The binder covers a patch of loops on an ERCC4 domain-containing protein from Gemmataceae, where charged side chains sit among small and hydrophobic ones. All structures and binding effects described here come from prediction, not from laboratory measurement.

Target sequence: MPTERPVRFGATILTDNREQHPYAFAALRADKRQGGGPMLIETKTVCLNTGDYSLDGYADRVAVERKSLNDLFHTIGQARDRFERELERLSVMDTALVMIEADWLTIFTSPPKHSQLDPKVVFRSILAWVQRFPRVHWFPAPDRQFAEATTFRFLERFHREREREQHEKGKR

Starting nanobody: QVQLQESGGGLVQPGGSLRLSCAASGSIASIQYLGWYRQPPGKQREWVATIADNGVTFYADSVKGRFAISRDNAKNTVYLQMNDLKPEDTAVYYCNAWQGLVESWGQGTQVTVSS

Folding the sequences together gives this model.
């Protein structure tokens, strides 16, 4: 029978210690196929070389870079060269995600109050970076709650694939 | 690995209240998930309630509105306030901690609801 029982994620999510407002991952639910109960997610704060979130044991292979709407516009308008070096570091990983805490509608219709950057520049920059760094994926999310959930599911998928690979190697 | 000790079980009449305590051998402030499970006679252990380190709580449907989980980090103690108790709540109640991908369990305390 399906149960409402908590489901435990089998790895620890690493959070960078410079993340001022980190995701807690404390209100997520398991899939209905697992009973829809609480998803229990261990987190650990460390100094990450690259990205804002990763997995323990995989910090050099997977990362999530979190960008608020304000961070995104500031980055492209005022810190582009530094961010391109970050993208270069992300690009050598197995996979990486830039998680934007705003969707495209918000980016175009409600840009940051104190930014004079044209949203078309943001759009064109991301298109260029998608082509230049194909292993760095981009995900505009409608809000922070959605972005938090997507960050978890991205890392969960990566971990599940690594477990499958290790199981197959153990059979050989 | 934290050691857990439950207390506060006993015999209570239907409709009564009971407060379970779970004392930890060390700090619980860094433990992300603490919870209560129960094992009714002849049945599998079932989940009752969980509390995260940010205070978010989760309850099994059968206890919602009647039970309240809380944590006191200063006393390194987890509580389960049980109100409006029913015979179906009769079970051994276990405290649980999940830290470092390792579960820790207490020894259990018996709760018997009988008229």
């Amino acid at each position: 029978m399906p149960t409402e029982r908590p489901v435990r994620f089998g790895a620890t999510i690493l959070t960078d210690n410079r993340e001022q407002h980190p995701y807690a991952f404390a209100a997520l639910r398991a899939d209905k196929r697992q009973g829809g109960g609480p998803m229990l997610i261990e987190t650990k704060t460390v100094c990450l070389n690259t990205g804002d979130y990763s997995l323990d044991g995989y910090a050099d292979r997977v990362a999530v870079e979190r960008k608020s709407l304000n961070d995104l516009f500031h980055t492209i308008g005022q810190a582009r060269d530094r961010f391109e070096r970050e993208l270069e570091r992300l690009s050598v990983m197995d996979t990486a995600l830039v998680m934007i805490e705003a969707d495209w509608l918000t980016i175009f219709t409600s840009p940051p109050k104190h930014s004079q950057l044209d949203p078309k520049v943001v759009f064109r920059s991301i298109l260029a970076w998608v082509q230049r760094f194909p292993r760095v994926h981009w995900f505009p999310a409608p809000d922070r709650q959605f972005a938090e959930a997507t960050t978890f599911r991205f890392l969960e998928r990566f971990h599940r694939e690594r477990e499958r690979e290790q199981h197959e190697k153990g059979k050989r | 690995q934290v050691q857990l000790q439950e207390s506060g079980g006993g015999l209570v009449q239907p409709g009564g209240s009971l407060r379970l305590s779970c004392a930890a051998s060390g700090s619980i402030a860094s433990i992300q998930y603490l919870g209560w499970y129960r094992q009714p006679p002849g049945k599998q252990r079932e989940w009752v309630a969980t509390i995260a380190d940010n205070g978010v709580t989760f309850y099994a449907d059968s206890v919602k509105g009647r039970f309240a989980i809380s944590r006191d980090n200063a006393k390194n103690t987890v509580y389960l306030q049980m109100n409006d108790l029913k015979p179906e709540d009769t079970a051994v109640y276990y405290c649980n901690a999940w830290q470092g991908l390792v579960e820790s369990w207490g020894q259990g305390t018996q709760v018997t609801v009988s008229s």

Numbering is sequential along each chain, with no antibody scheme. The nanobody's Y33 and W98 rest on target L40 and I41, its W47 and F58 flank target P38, and its Y37 and E103 engage target R8. Substitutions are always in the nanobody, and each variant is compared with the reference, the best design so far.

The first variant, W98M/L101F in CDR3, is predicted to be severely damaging. In the reference, W98 lies against target R8, L40 and I41, and L101 against target G10 and A11. The variant has no reliable placement. Losing a broad ring or crowding those small residues could each be responsible.

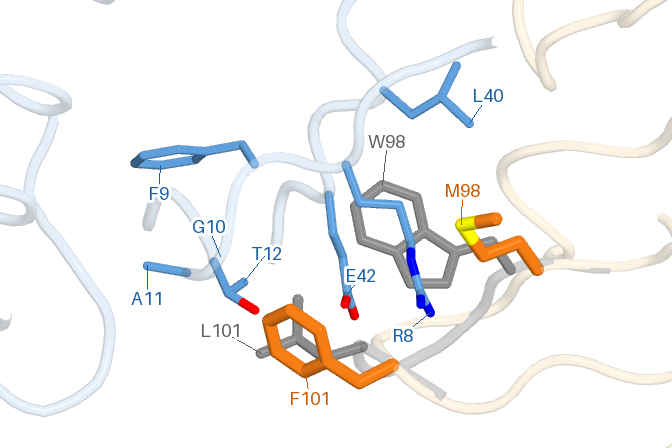
W98M/L101F near target R8, G10, A11 and L40, with old side chains gray, new ones orange and target residues blue. Each close-up shows one of several predicted models, with close polar atoms joined by dashes; the text follows the consensus of the predictions, so the two can differ.

Y33I/G100K underperforms badly in silico. Y33, in CDR1, both packs on the target and hydrogen bonds to its I41 backbone, while G100 bonds to target E42 through its own backbone. Isoleucine stays hydrophobic but has no hydroxyl, which may explain why no dependable complex emerges, though the lysine cannot be excluded.

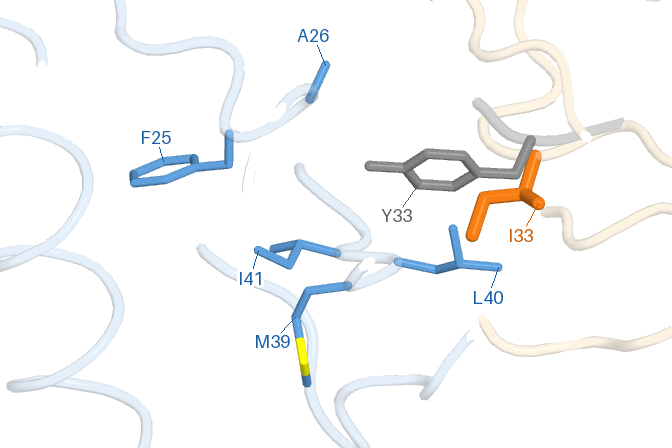
Y33I beside target F25, L40 and I41.

Y33G/L101R is predicted to bind far more weakly. It deletes the side chain covering target L40 and I41 and puts a long cation where leucine meets target G10 and A11. Either could account for the unresolved binding mode.

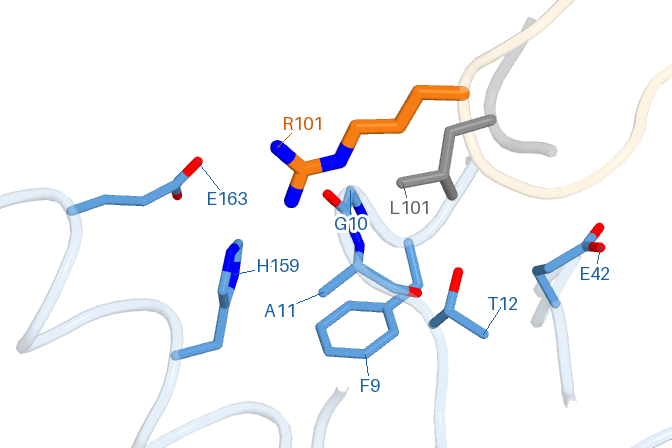
L101R near target G10, A11, T12 and E42.

With Y33R/F58Y, the predicted damage is large. F58, in CDR2, normally packs on target R29 and P38 and gains only a hydroxyl. Trading the Y33 ring for a charge next to target L40 is the more drastic change, but without a trustworthy pose the blame is uncertain.

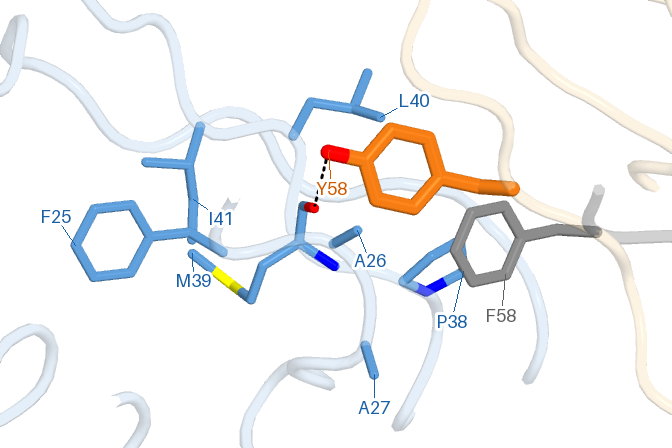
F58Y beside target A26, A27 and P38.

Y33N/T50S also falls far short of the reference in silico. T50, in CDR2, only grazes target P6 and L40. Asparagine can hydrogen bond, but probably lacks the reach and flat surface of Y33, and the nanobody finds no convincing position.

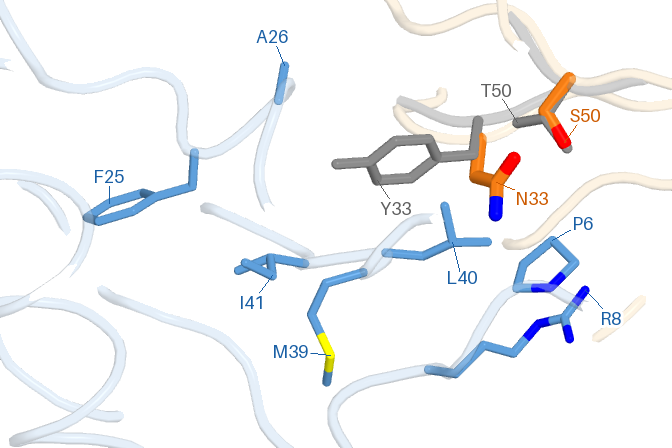
Y33N/T50S near target P6, L40 and I41.

Q32N/L101Y is predicted to bind more weakly. Q32, in CDR1, packs on target E42 and T43 and hydrogen bonds to T43, whereas the shorter asparagine just brushes E42. Y101 exchanges packing on target G10 and A11 for hydrogen bonds to target T12. The nanobody's E103 also stops packing on target R8, and its K64 approaches the like-charged target R29. The new bonds apparently do not cover these costs.

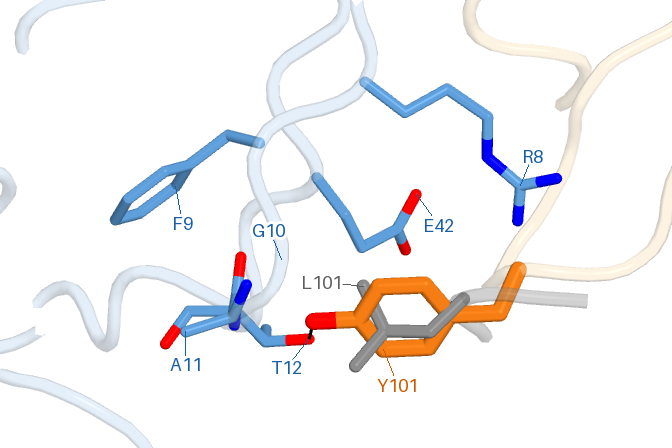
L101Y near target G10, A11 and T12.

W98D, on its own, is predicted to be highly damaging, and no credible complex remains. An acid near target R8 might look attractive, but aspartate cannot replace the ring's cover of target L40 and I41. This position seems to need nonpolar area more than charge.

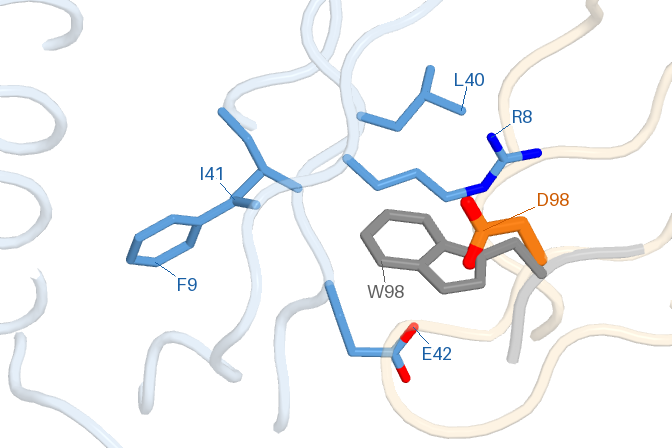
W98D among target R8, L40 and I41.

W98Y/G100R is predicted to be tolerated, about level with the reference. Y98 still packs on target R8 and L40, although it loses I41. R100 retains the backbone bond to target E42 without forming a salt bridge, and the nanobody's V56 gains contact with target A26. A smaller aromatic ring appears adequate in this pairing, but the starting design remains the reference.

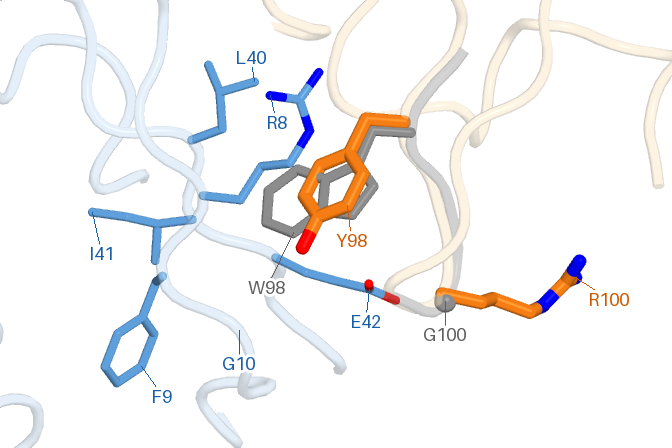
W98Y/G100R near target R8, L40, I41 and E42.

E103D, in CDR3, outperforms the starting design in silico. Both acids pack against target R8 and form a salt bridge with it, so the contacts do not explain the gain. Perhaps the shorter side chain holds the charge in place with less flexibility. E103D is carried forward in the new reference.

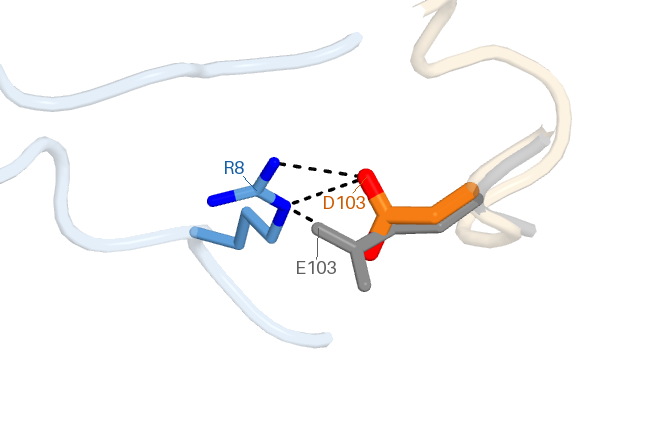
E103D facing target R8.

G100N/L101E is predicted to bind much more weakly. In this reference, both positions make backbone hydrogen bonds to target E42, and L101 packs on target G10, A11 and E42. The variant has no settled pose, plausibly because glutamate replaces a nonpolar contact with a negative charge beside another acid.

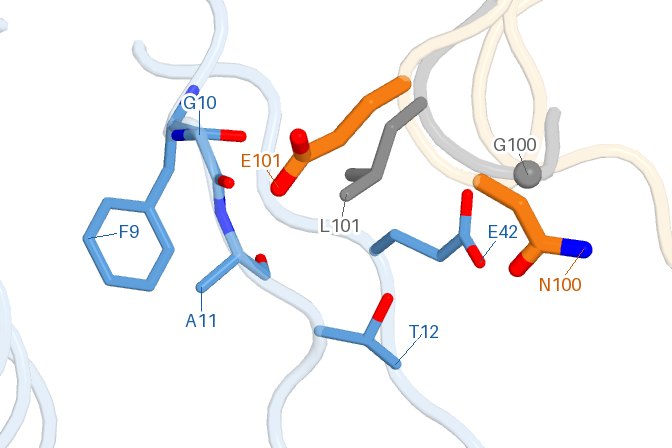
G100N/L101E near target G10, A11 and E42.

Y33R, now alone, underperforms the reference in silico. The nanobody shifts to a different pose, where R33 leaves target L40 and I41, forms a salt bridge with target D94, bonds to the target V92 backbone and sits near the like-charged target R61. This suggests that tyrosine helps fix the original orientation, and that a salt bridge elsewhere is a poor exchange.

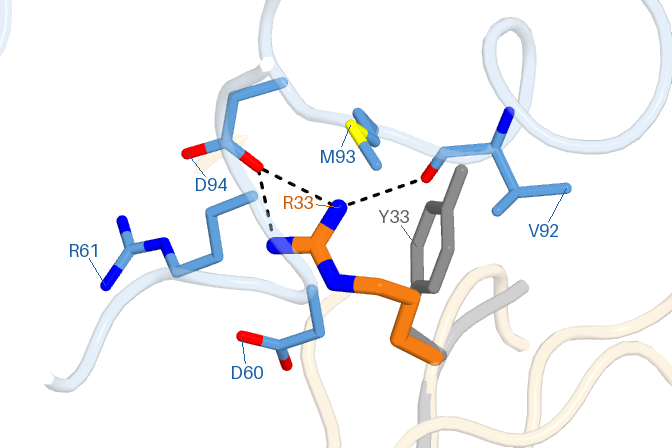
Y33R with target R61, V92 and D94.

For A52T/D103N, the prediction is much weaker binding. A52, in CDR2, lightly touches target A26, and D103 pairs with target R8. The pose changes, and neither new residue keeps a consistent contact. Asparagine preserves the shape of aspartate without its charge, a likely cause, though the bulkier threonine may contribute.

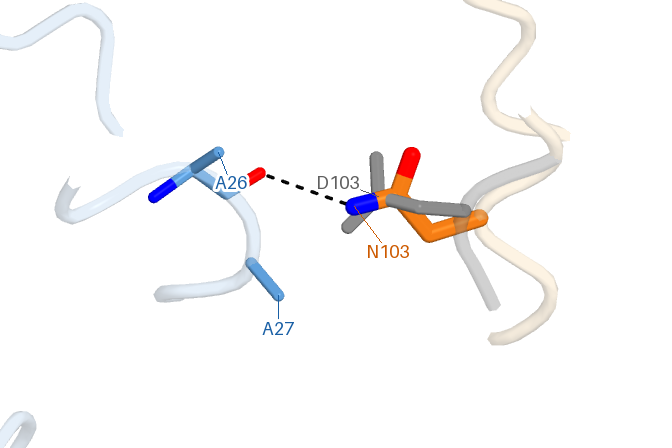
The D103N-containing variant, with target A26 and A27 drawn.

G100N by itself is predicted to be tolerated, with no real change. The bond to target E42 survives, as suits a backbone interaction, and the nanobody's T50 now packs on target L40. This points to L101E as the main problem in the earlier pair. The reference keeps G100.

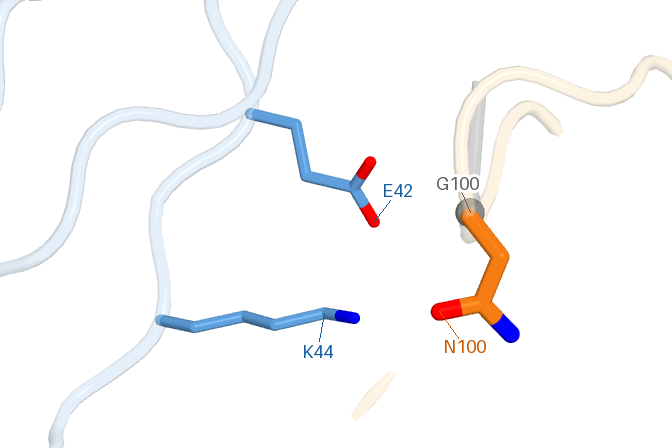
G100N near target E42 and K44.

D103Q is predicted to be very damaging. Glutamine is about the size of the original glutamate but cannot form a salt bridge with target R8, and the complex is no longer placed with confidence. With both acids accommodated and both amide variants faring poorly, negative charge looks like the requirement.

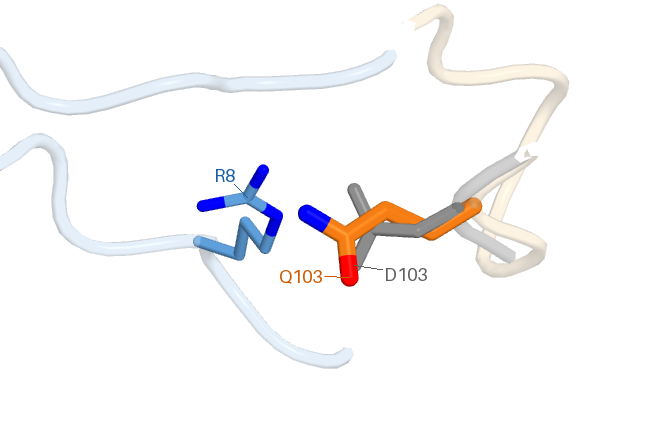
D103Q next to target R8.

Q32G/N54P is predicted to be advantageous. Q32 gives up its contacts with target E42 and T43, N54 in CDR2 gives up its faint touch on target A24 and A26, and neither replacement contacts the target steadily. L101 also loses its backbone bond to target E42. In return, Y33 adds a hydrogen bond to the target F25 backbone, and the nanobody's A52 and V56 pack on target A26.

Glycine allows more backbone conformations and proline fewer, so the pair may reseat the loops against the target. Neither can be credited separately, and both join E103D in the reference.

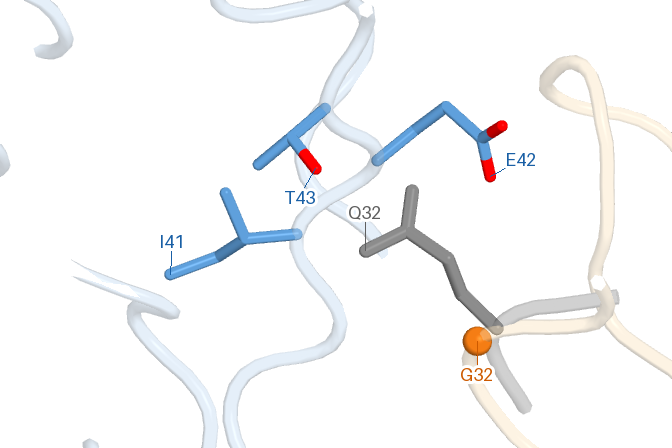
Q32G beside target I41, E42 and T43.

Y33M/W98F underperforms by a wide margin in silico and yields no reliable pose. Y33 now bonds to the backbones of both target F25 and I41, which the methionine side chain cannot do. F98 remains aromatic and might still cover target R8 and L40, so position 33 is the likelier culprit, though the two are not separated.

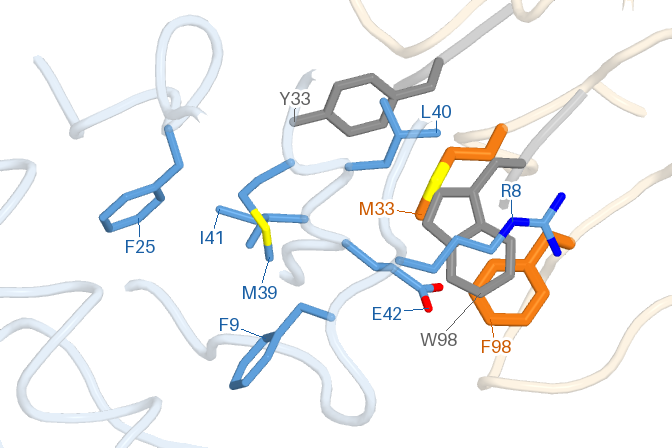
Y33M/W98F near target R8, F25, L40 and I41.

D53L/F58Y, both in CDR2, is predicted to bind more weakly. L53 loses the aspartate's slight contact with target A26. Y58 keeps target R29 and P38 but trades packing on target A27 for a hydrogen bond to the A26 backbone, while the nanobody's P54 gains contact with A26. The contacts give no clear cause, although a leucine with nothing to pack against may be a liability.

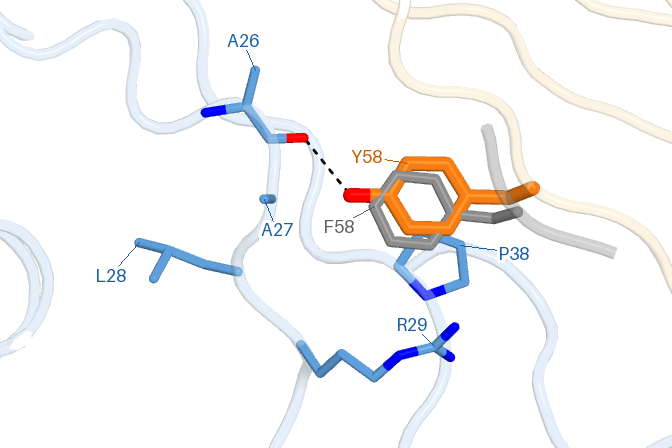
F58Y among target A26, A27, R29 and P38.

The best design overall is Q32G/N54P/E103D, which far outperforms the start in silico and has a confidently predicted interface.

Final nanobody: QVQLQESGGGLVQPGGSLRLSCAASGSIASIGYLGWYRQPPGKQREWVATIADPGVTFYADSVKGRFAISRDNAKNTVYLQMNDLKPEDTAVYYCNAWQGLVDSWGQGTQVTVSS

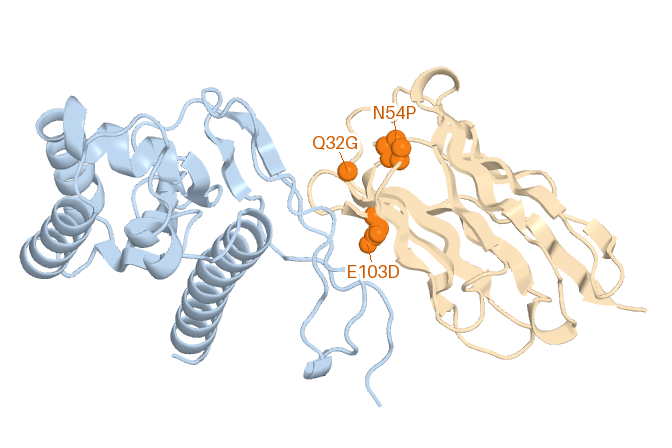
The whole final complex, with the target pale blue, the nanobody pale orange and side chains that differ from the start as orange spheres.

The predictions favor a binder that covers target L40 and I41 with aromatic rings and meets target R8 with an acid. That means tyrosine at 33, which also bonds to the target F25 and I41 backbones, tryptophan or possibly tyrosine at 98, and preferably aspartate at 103. Leucine at 101 suits target G10 and A11, and the nanobody's A52, V56 and F58 supply nonpolar packing along target A26, A27, R29 and P38. Framework residues Y37, W47 and D61, never varied here, contact target E4, R5, P6, R8 and P38.

Position 100 works through its backbone and has some latitude, while glycine at 32 and proline at 54 are favored together despite making no steady contact. The predictions argue against replacing Y33, neutralizing position 103, putting an acid at 98 or 101, and giving up nonpolar packing merely to add a hydrogen bond.